# Substitutions in an antibody Fv against a PqqD family protein

The target is a PqqD family protein from Actinomycetes.

Target sequence: MRTTPAPGVTSRILENGHLELFVGDTGRRLQWGRVSAAVWIALRQHRGQCTAAADMLADLWDIDRINMRTEVEIRVDEWCDAGLMCRERD

Starting Fv, with heavy (HC) and light (LC) chains each numbered sequentially: VH: EVQLVQSGAEVKKPGDSLKISCKGSGYIFTSYFIGWVRQKPGKGLEWMGIIYPSRDIIRYSPSSLGQVSISVDKSISTAYLQWSSLKASDTAMYYCARMGGDRISEGPNEMNDYWGQGTLVTVSS VL: QSVLTQPPSVSAAPGQKVTISCSGSNSNLGIFIASWYQQLPETAPKLLIYEYDIRPSGIPDRFSGSKSGTSATLGITGLQTGDEADYYCGTYELNPLGWVFGTGTKVTVL

All structures and binding effects here, however plausible, are computed predictions rather than measurements.

## HC D102G

Problem: How does HC D102G, in CDR-H3, compare with the starting design, our first parent?

Solution: The mutant and parent are level in the prediction. HC D102 hydrogen-bonds to target V35 and S36 at the start of a helix and forms a salt bridge with R75, whereas glycine only grazes target W32. A new salt bridge from HC R55 to target E73 may compensate. The parent stays.

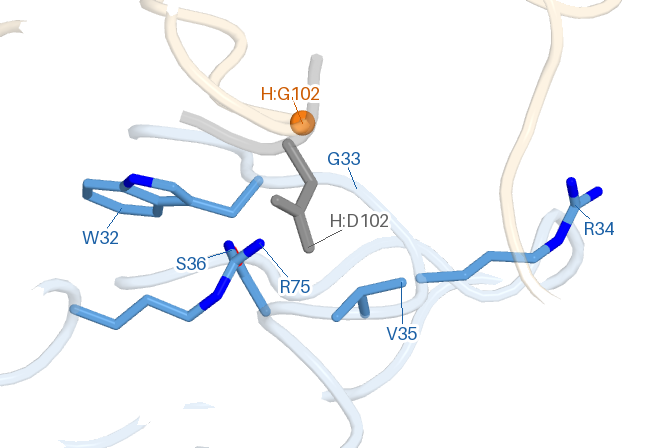
HC D102G near target V35, S36 and R75, with the old side chain gray, the new one orange and target residues blue. Dashes in these pictures mark polar contacts in a single prediction; the text counts only contacts that most of the models share.

## HC M99F and LC L97G

Problem: What follows from HC M99F in CDR-H3 together with LC L97G in CDR-L3?

Solution: This mutant comes out ahead in the prediction and becomes the parent. Neither residue at HC 99 holds a target contact. LC 97 stops leaning on target E71, and the neighboring LC P96 backbone gains a hydrogen bond to target N67. Glycine may let the loop settle closer, though either substitution could be responsible.

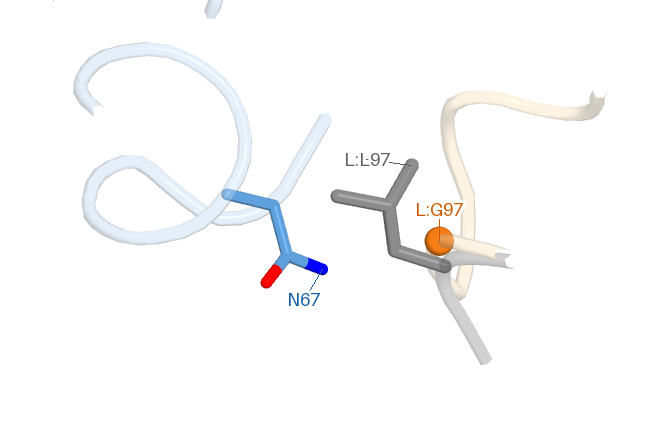
LC L97G near target N67, with the old binder overlaid on the new pose.

## HC D102G and LC G30E

Problem: How does this parent take HC D102G combined with LC G30E in CDR-L1?

Solution: The pair is computed to be unfavorable and is dropped. HC G102 keeps a backbone hydrogen bond with target G33 but loses the aspartate's bonds to V35, S36 and R75. LC 30 stays off the target. Since HC D102G was neutral earlier, either the glutamate is costly or this parent depends more on the aspartate.

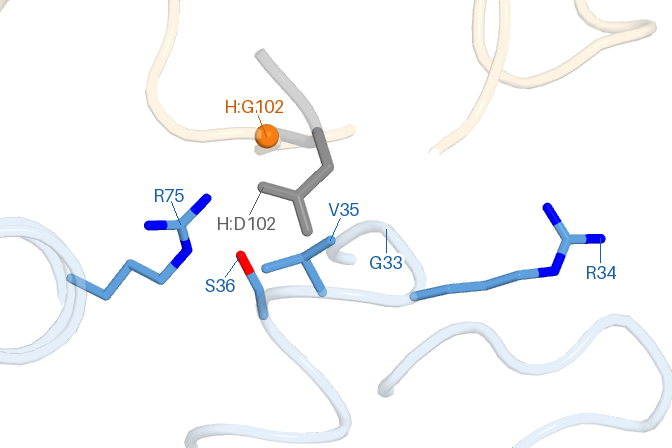
HC D102G beside target G33, V35, S36 and R75.

## HC I104V and LC Y92F

Problem: What is the effect of trimming two side chains, with HC I104V in CDR-H3 and LC Y92F in CDR-L3?

Solution: The calculation finds little difference, so the parent stays. HC V104 loses touch with target H18 but still lies against Q31 and W32. LC F92 rests on target E71 without the tyrosine's hydrogen bond. Both lost contacts appear dispensable here.

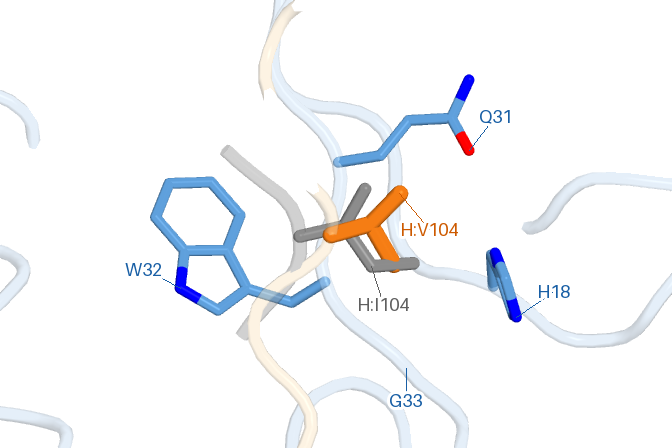
HC I104V among target H18, Q31 and W32.

## HC G107N and LC E93D

Problem: How do HC G107N in CDR-H3 and LC E93D in CDR-L3 fare?

Solution: The mutant is a better predicted binder, and both substitutions are carried forward. Neither position makes a stable target contact before or after, so the contacts do not explain the gain.

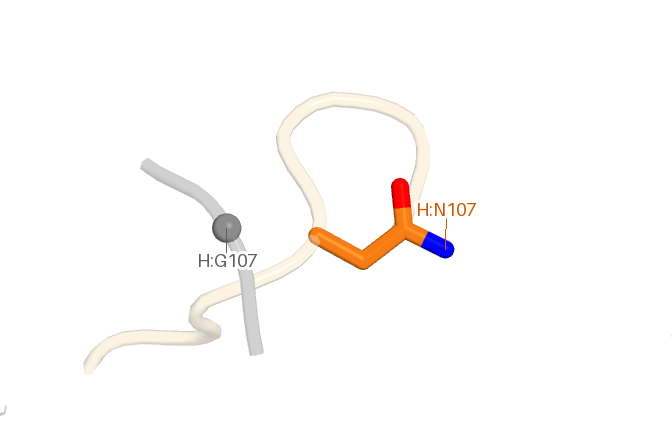
HC G107N, with the old binder overlaid on the new pose and no target residue close enough to draw.

## HC I104V and LC I33Y

Problem: What happens when HC I104V is paired with LC I33Y in CDR-L1?

Solution: The mutant falls far behind in the prediction and is discarded. HC V104 again loses target H18. LC 33, which only brushed target R75, now presses against R34, while LC F32 loses target I63 and LC E51 loses H18. Valine was tolerated in an earlier pair, so the bulky tyrosine is the likelier cause.

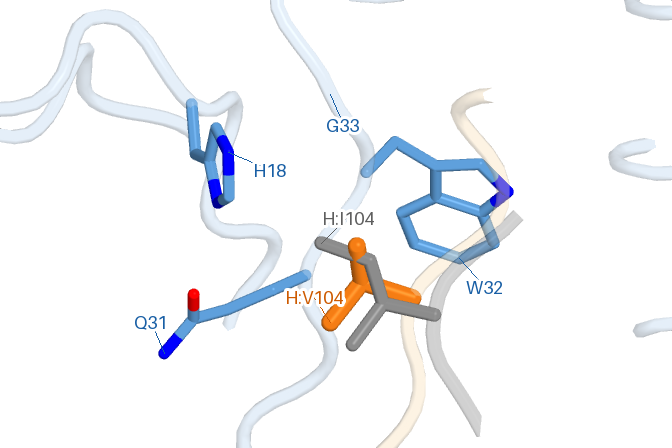
HC I104V beside target H18, Q31, W32 and G33.

## HC P108G

Problem: What does HC P108G alone do in CDR-H3?

Solution: It is favored by the calculation and joins the parent. Neither residue contacts the target steadily, but HC S105 and N107 gain backbone hydrogen bonds with target Q31 and R29. Removing proline's rigid ring probably frees the loop to pair with this target strand.

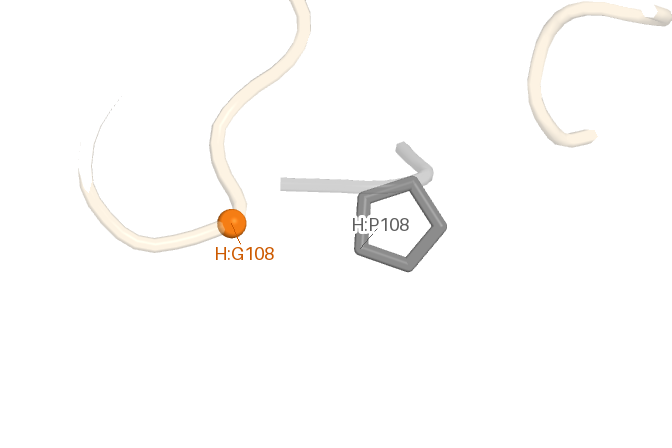
HC P108G, with the old binder overlaid on the new pose and no target residue within drawing range.

## HC Y52N and HC E106L

Problem: How does a mutant with HC Y52N in CDR-H2 and HC E106L in CDR-H3 compare?

Solution: It is a much poorer predicted binder and is not kept. In the parent, HC Y52 lies against target E78 and hydrogen-bonds to D81, while HC E106 pairs with target R28 and touches L30. The mutant cannot be placed reliably on the target. Losing the aromatic ring, the charge or both could account for this.

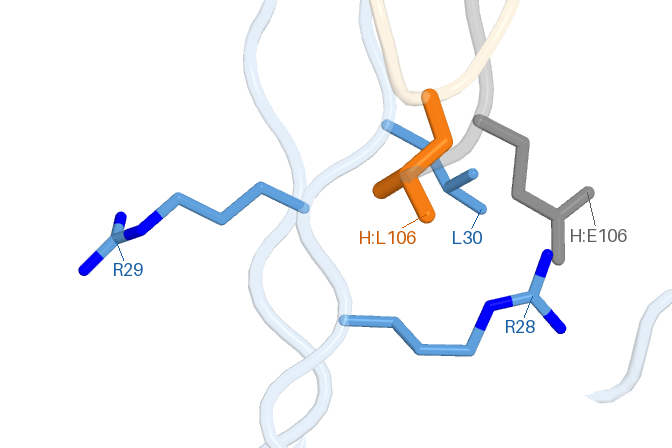
HC E106L with target R28, R29 and L30.

## HC F33H and LC F32W

Problem: What comes of exchanging aromatic rings, with HC F33H in CDR-H1 and LC F32W in CDR-L1?

Solution: The pair is computed to be favorable and gives the new parent. HC 33 trades contact with target I74 for a hydrogen bond to E78, and a polar ring plausibly suits this acidic helix face. LC W32 keeps target V35 but loses W61. The two contributions cannot be separated.

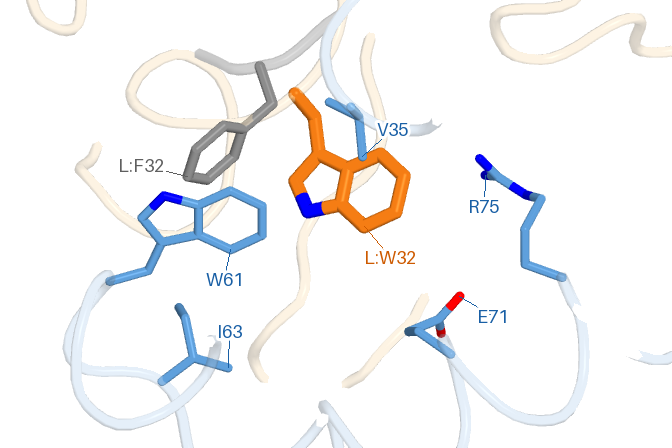
LC F32W with target V35, W61 and I63.

## HC S54K and LC I31L

Problem: How do HC S54K in CDR-H2 and LC I31L in CDR-L1 perform together?

Solution: They come out behind in the prediction, and the parent stands. Lysine replaces serine's hydrogen bond to target D81 with a salt bridge, but HC H33 and Y52 lose their hydrogen bonds to target E78 and D81. LC L31 keeps target W61 and loses I63. Either disturbance may outweigh the new charge pair.

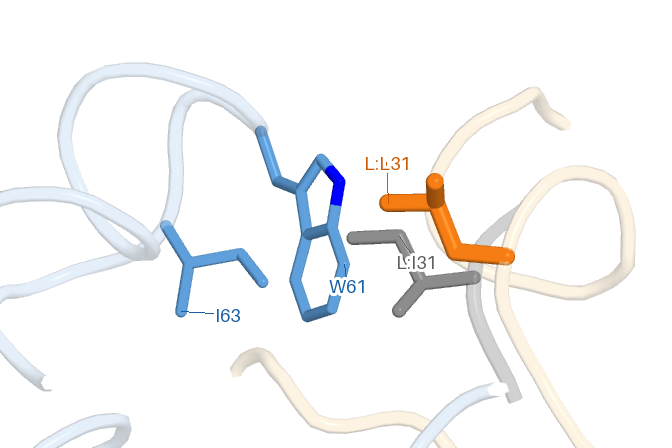
LC I31L next to target W61 and I63.

## HC S31K and LC G97F

Problem: What results from enlarging two residues, through HC S31K in CDR-H1 and LC G97F in CDR-L3?

Solution: The calculation disfavors this mutant, so it is set aside. HC K31 newly reaches target D81, and LC F97 lies against target N67 and E71. However, HC H33 loses its hydrogen bond to target E78, and HC R55 its salt bridge to D81. The added bulk may displace better interactions.

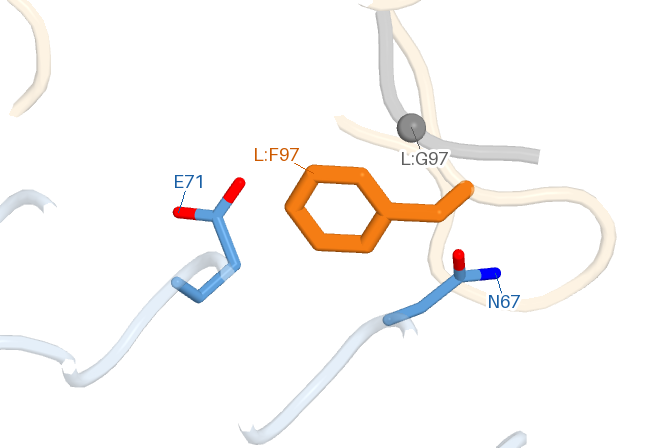
LC G97F against target N67 and E71.

## HC R103M and LC L29P

Problem: Where do HC R103M in CDR-H3 and LC L29P in CDR-L1 leave the design?

Solution: It ends up far behind the parent in the prediction, and neither is kept. Methionine preserves contact with target W32 but cannot form arginine's salt bridge to E78. LC 29 stays off the target, yet proline may distort its loop, since LC N26 loses target W61 and LC W32 loses V35.

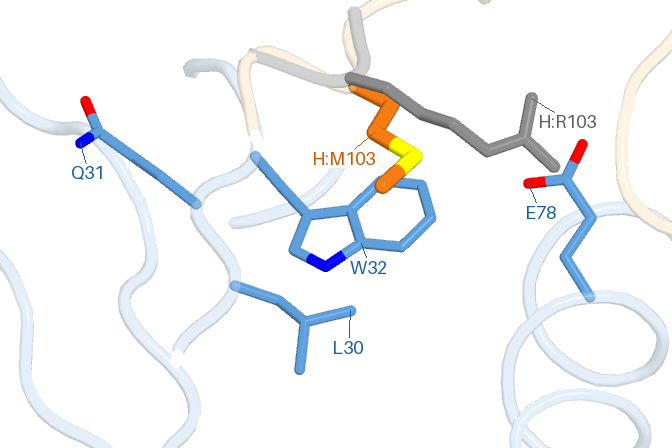
HC R103M near target W32 and E78.

## HC E106G and LC L94W

Problem: What is the result of HC E106G in CDR-H3 with LC L94W in CDR-L3?

Solution: The combination is computed to be strongly unfavorable and is dropped. Glycine gives up the salt bridge to target R28 and most contact with L30. Tryptophan adds target V35 and M68 to leucine's contacts, but HC Y52 and S54 lose their hydrogen bonds to target D81. Both mutants lacking HC E106 fare badly, which suggests, without proving, that its charge matters.

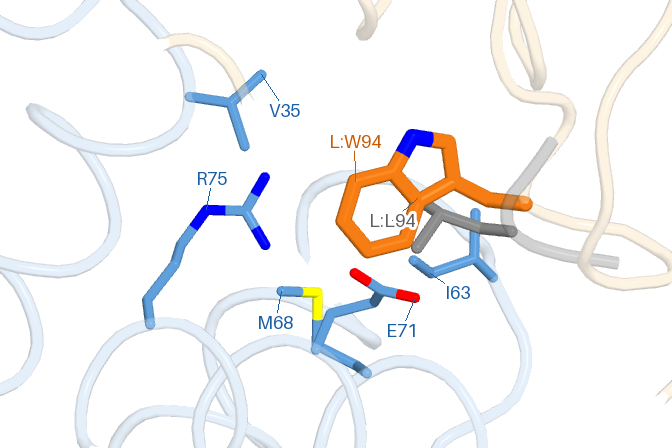
LC L94W among target V35, I63, M68 and E71.

## HC N107G and LC W32F

Problem: What happens if HC N107G and LC W32F restore two starting residues?

Solution: The mutant is a far poorer predicted binder, so the parent stays. HC G107 keeps backbone pairing with target R29 but lacks asparagine's side-chain hydrogen bond to that backbone. LC F32 still touches target V35, while HC Y52 and S54 lose target D81. At least one of the replaced residues seems important, perhaps for holding the overall pose.

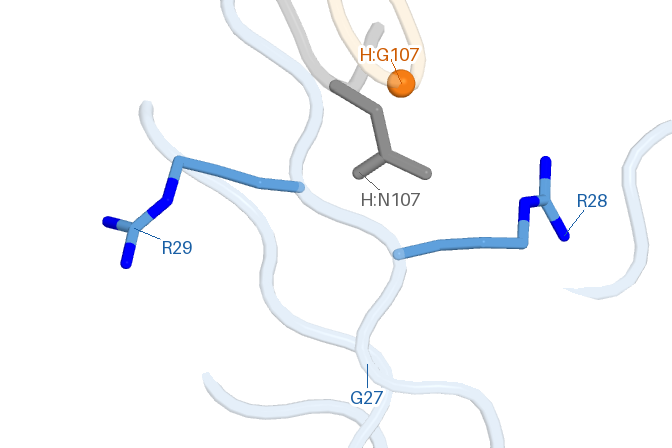
HC N107G alongside target G27, R28 and R29.

## HC D102P and LC P96D

Problem: How do HC D102P in CDR-H3 and LC P96D in CDR-L3 compare with the parent?

Solution: They are heavily disfavored by the calculation and are discarded. HC P102 touches target W32, R75 and E78, but cannot reproduce aspartate's hydrogen bonds to V35 and S36 or its salt bridge to R75. LC 96 only skims target N67 either way. The lost polar contacts are a plausible cause, though moving prolines could also reshape both loops.

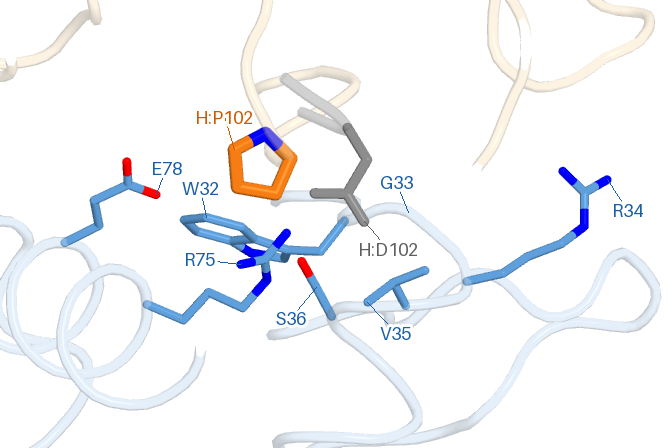
HC D102P with target W32, V35, S36, R75 and E78.

## HC R103P and HC N107A

Problem: What do HC R103P and HC N107A, both in CDR-H3, do?

Solution: The mutant comes out far behind in the prediction and is not adopted. No dependable binding position emerges. The substitutions remove the side chains that bond to target E78 and the R29 backbone, and proline may also bend the loop away from the strand.

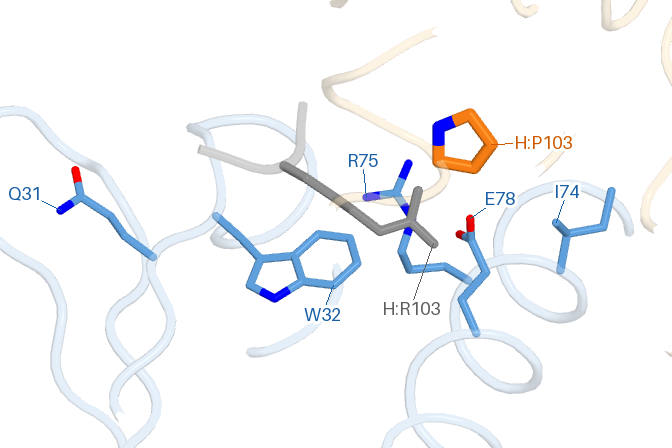
HC R103P near target W32 and E78, with the mutant overlaid on the parent's pose.

## HC D102Y and HC I104H

Problem: How does CDR-H3 respond to HC D102Y and HC I104H?

Solution: Predicted binding is much poorer, and the parent is retained. Tyrosine lies against target I74 and E78, abandoning aspartate's bonds to V35, S36 and R75. Histidine hydrogen-bonds to the target G33 backbone but loses isoleucine's backbone pairing with Q31. HC R103 also loses target E78, suggesting that the rings push the loop out of place.

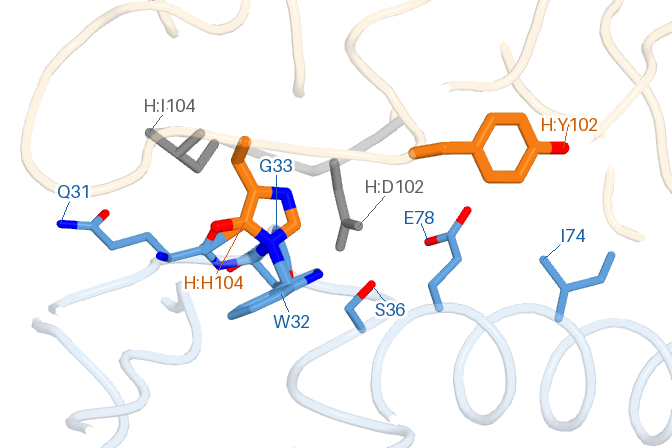
HC D102Y and I104H near target Q31, G33, I74 and E78, with the old binder overlaid on the new pose.

## HC S54K

Problem: What does HC S54K do on its own in CDR-H2?

Solution: It is computed to be strongly unfavorable and is not kept. Lysine again forms a salt bridge with target D81, and again HC H33 and Y52 lose their hydrogen bonds to target E78 and D81. The long side chain apparently disrupts a network that serine fits. This could explain the earlier loss with LC I31L, although the contacts do not show why that pair suffers less.

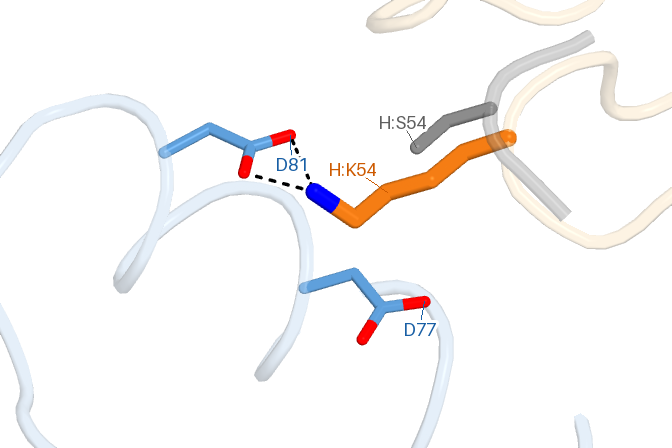
HC S54K beside target D77 and D81, with the old binder overlaid on the new pose.

## The resulting design

The best design carries HC F33H, M99F, G107N and P108G with LC F32W, E93D and L97G. It is a far better predicted binder than the starting Fv, and its interface is modelled with confidence.

Final sequence: VH: EVQLVQSGAEVKKPGDSLKISCKGSGYIFTSYHIGWVRQKPGKGLEWMGIIYPSRDIIRYSPSSLGQVSISVDKSISTAYLQWSSLKASDTAMYYCARFGGDRISENGNEMNDYWGQGTLVTVSS VL: QSVLTQPPSVSAAPGQKVTISCSGSNSNLGIWIASWYQQLPETAPKLLIYEYDIRPSGIPDRFSGSKSGTSATLGITGLQTGDEADYYCGTYDLNPGGWVFGTGTKVTVL

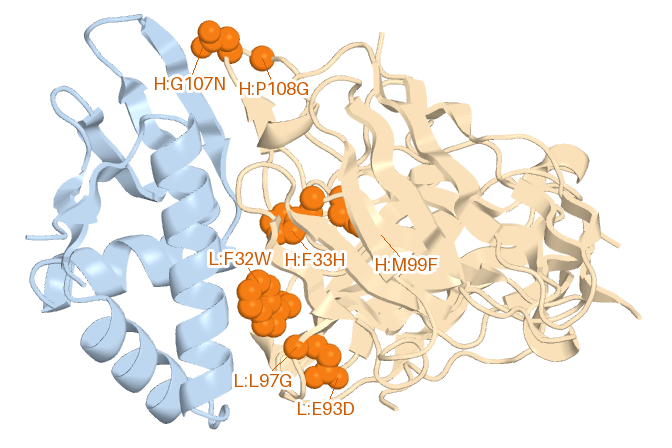
The whole final complex, with the target pale blue, the binder pale orange and side chains that differ from the start as orange spheres.

## What this target wants

Along the target strand from R28 to W32, the predictions favor a CDR-H3 that can pair backbone to backbone, helped by glycine at HC 108. They favor keeping a branched hydrophobic residue at HC 104, glutamate at HC 106 opposite target R28, and asparagine at HC 107. Aspartate at HC 102 suits target V35, S36 and R75, although glycine is tolerated in the starting design.

On the acidic target helix bearing D77, E78 and D81, the predictions favor hydrogen-bond donors at HC H33, Y52 and S54, flanked by HC R55 and R103. Around target V35, W61 and I63, they favor the hydrophobic LC I31, W32 and L94, with a small residue at LC 97.

The clearest thing to avoid is lysine at HC 54. Evidence from paired substitutions also argues against large rings at LC 33, 94 and 97 or HC 102 and 104, and against proline at HC 102, HC 103 or LC 29. In these predictions, extra contacts seldom pay when they come at the cost of existing hydrogen bonds.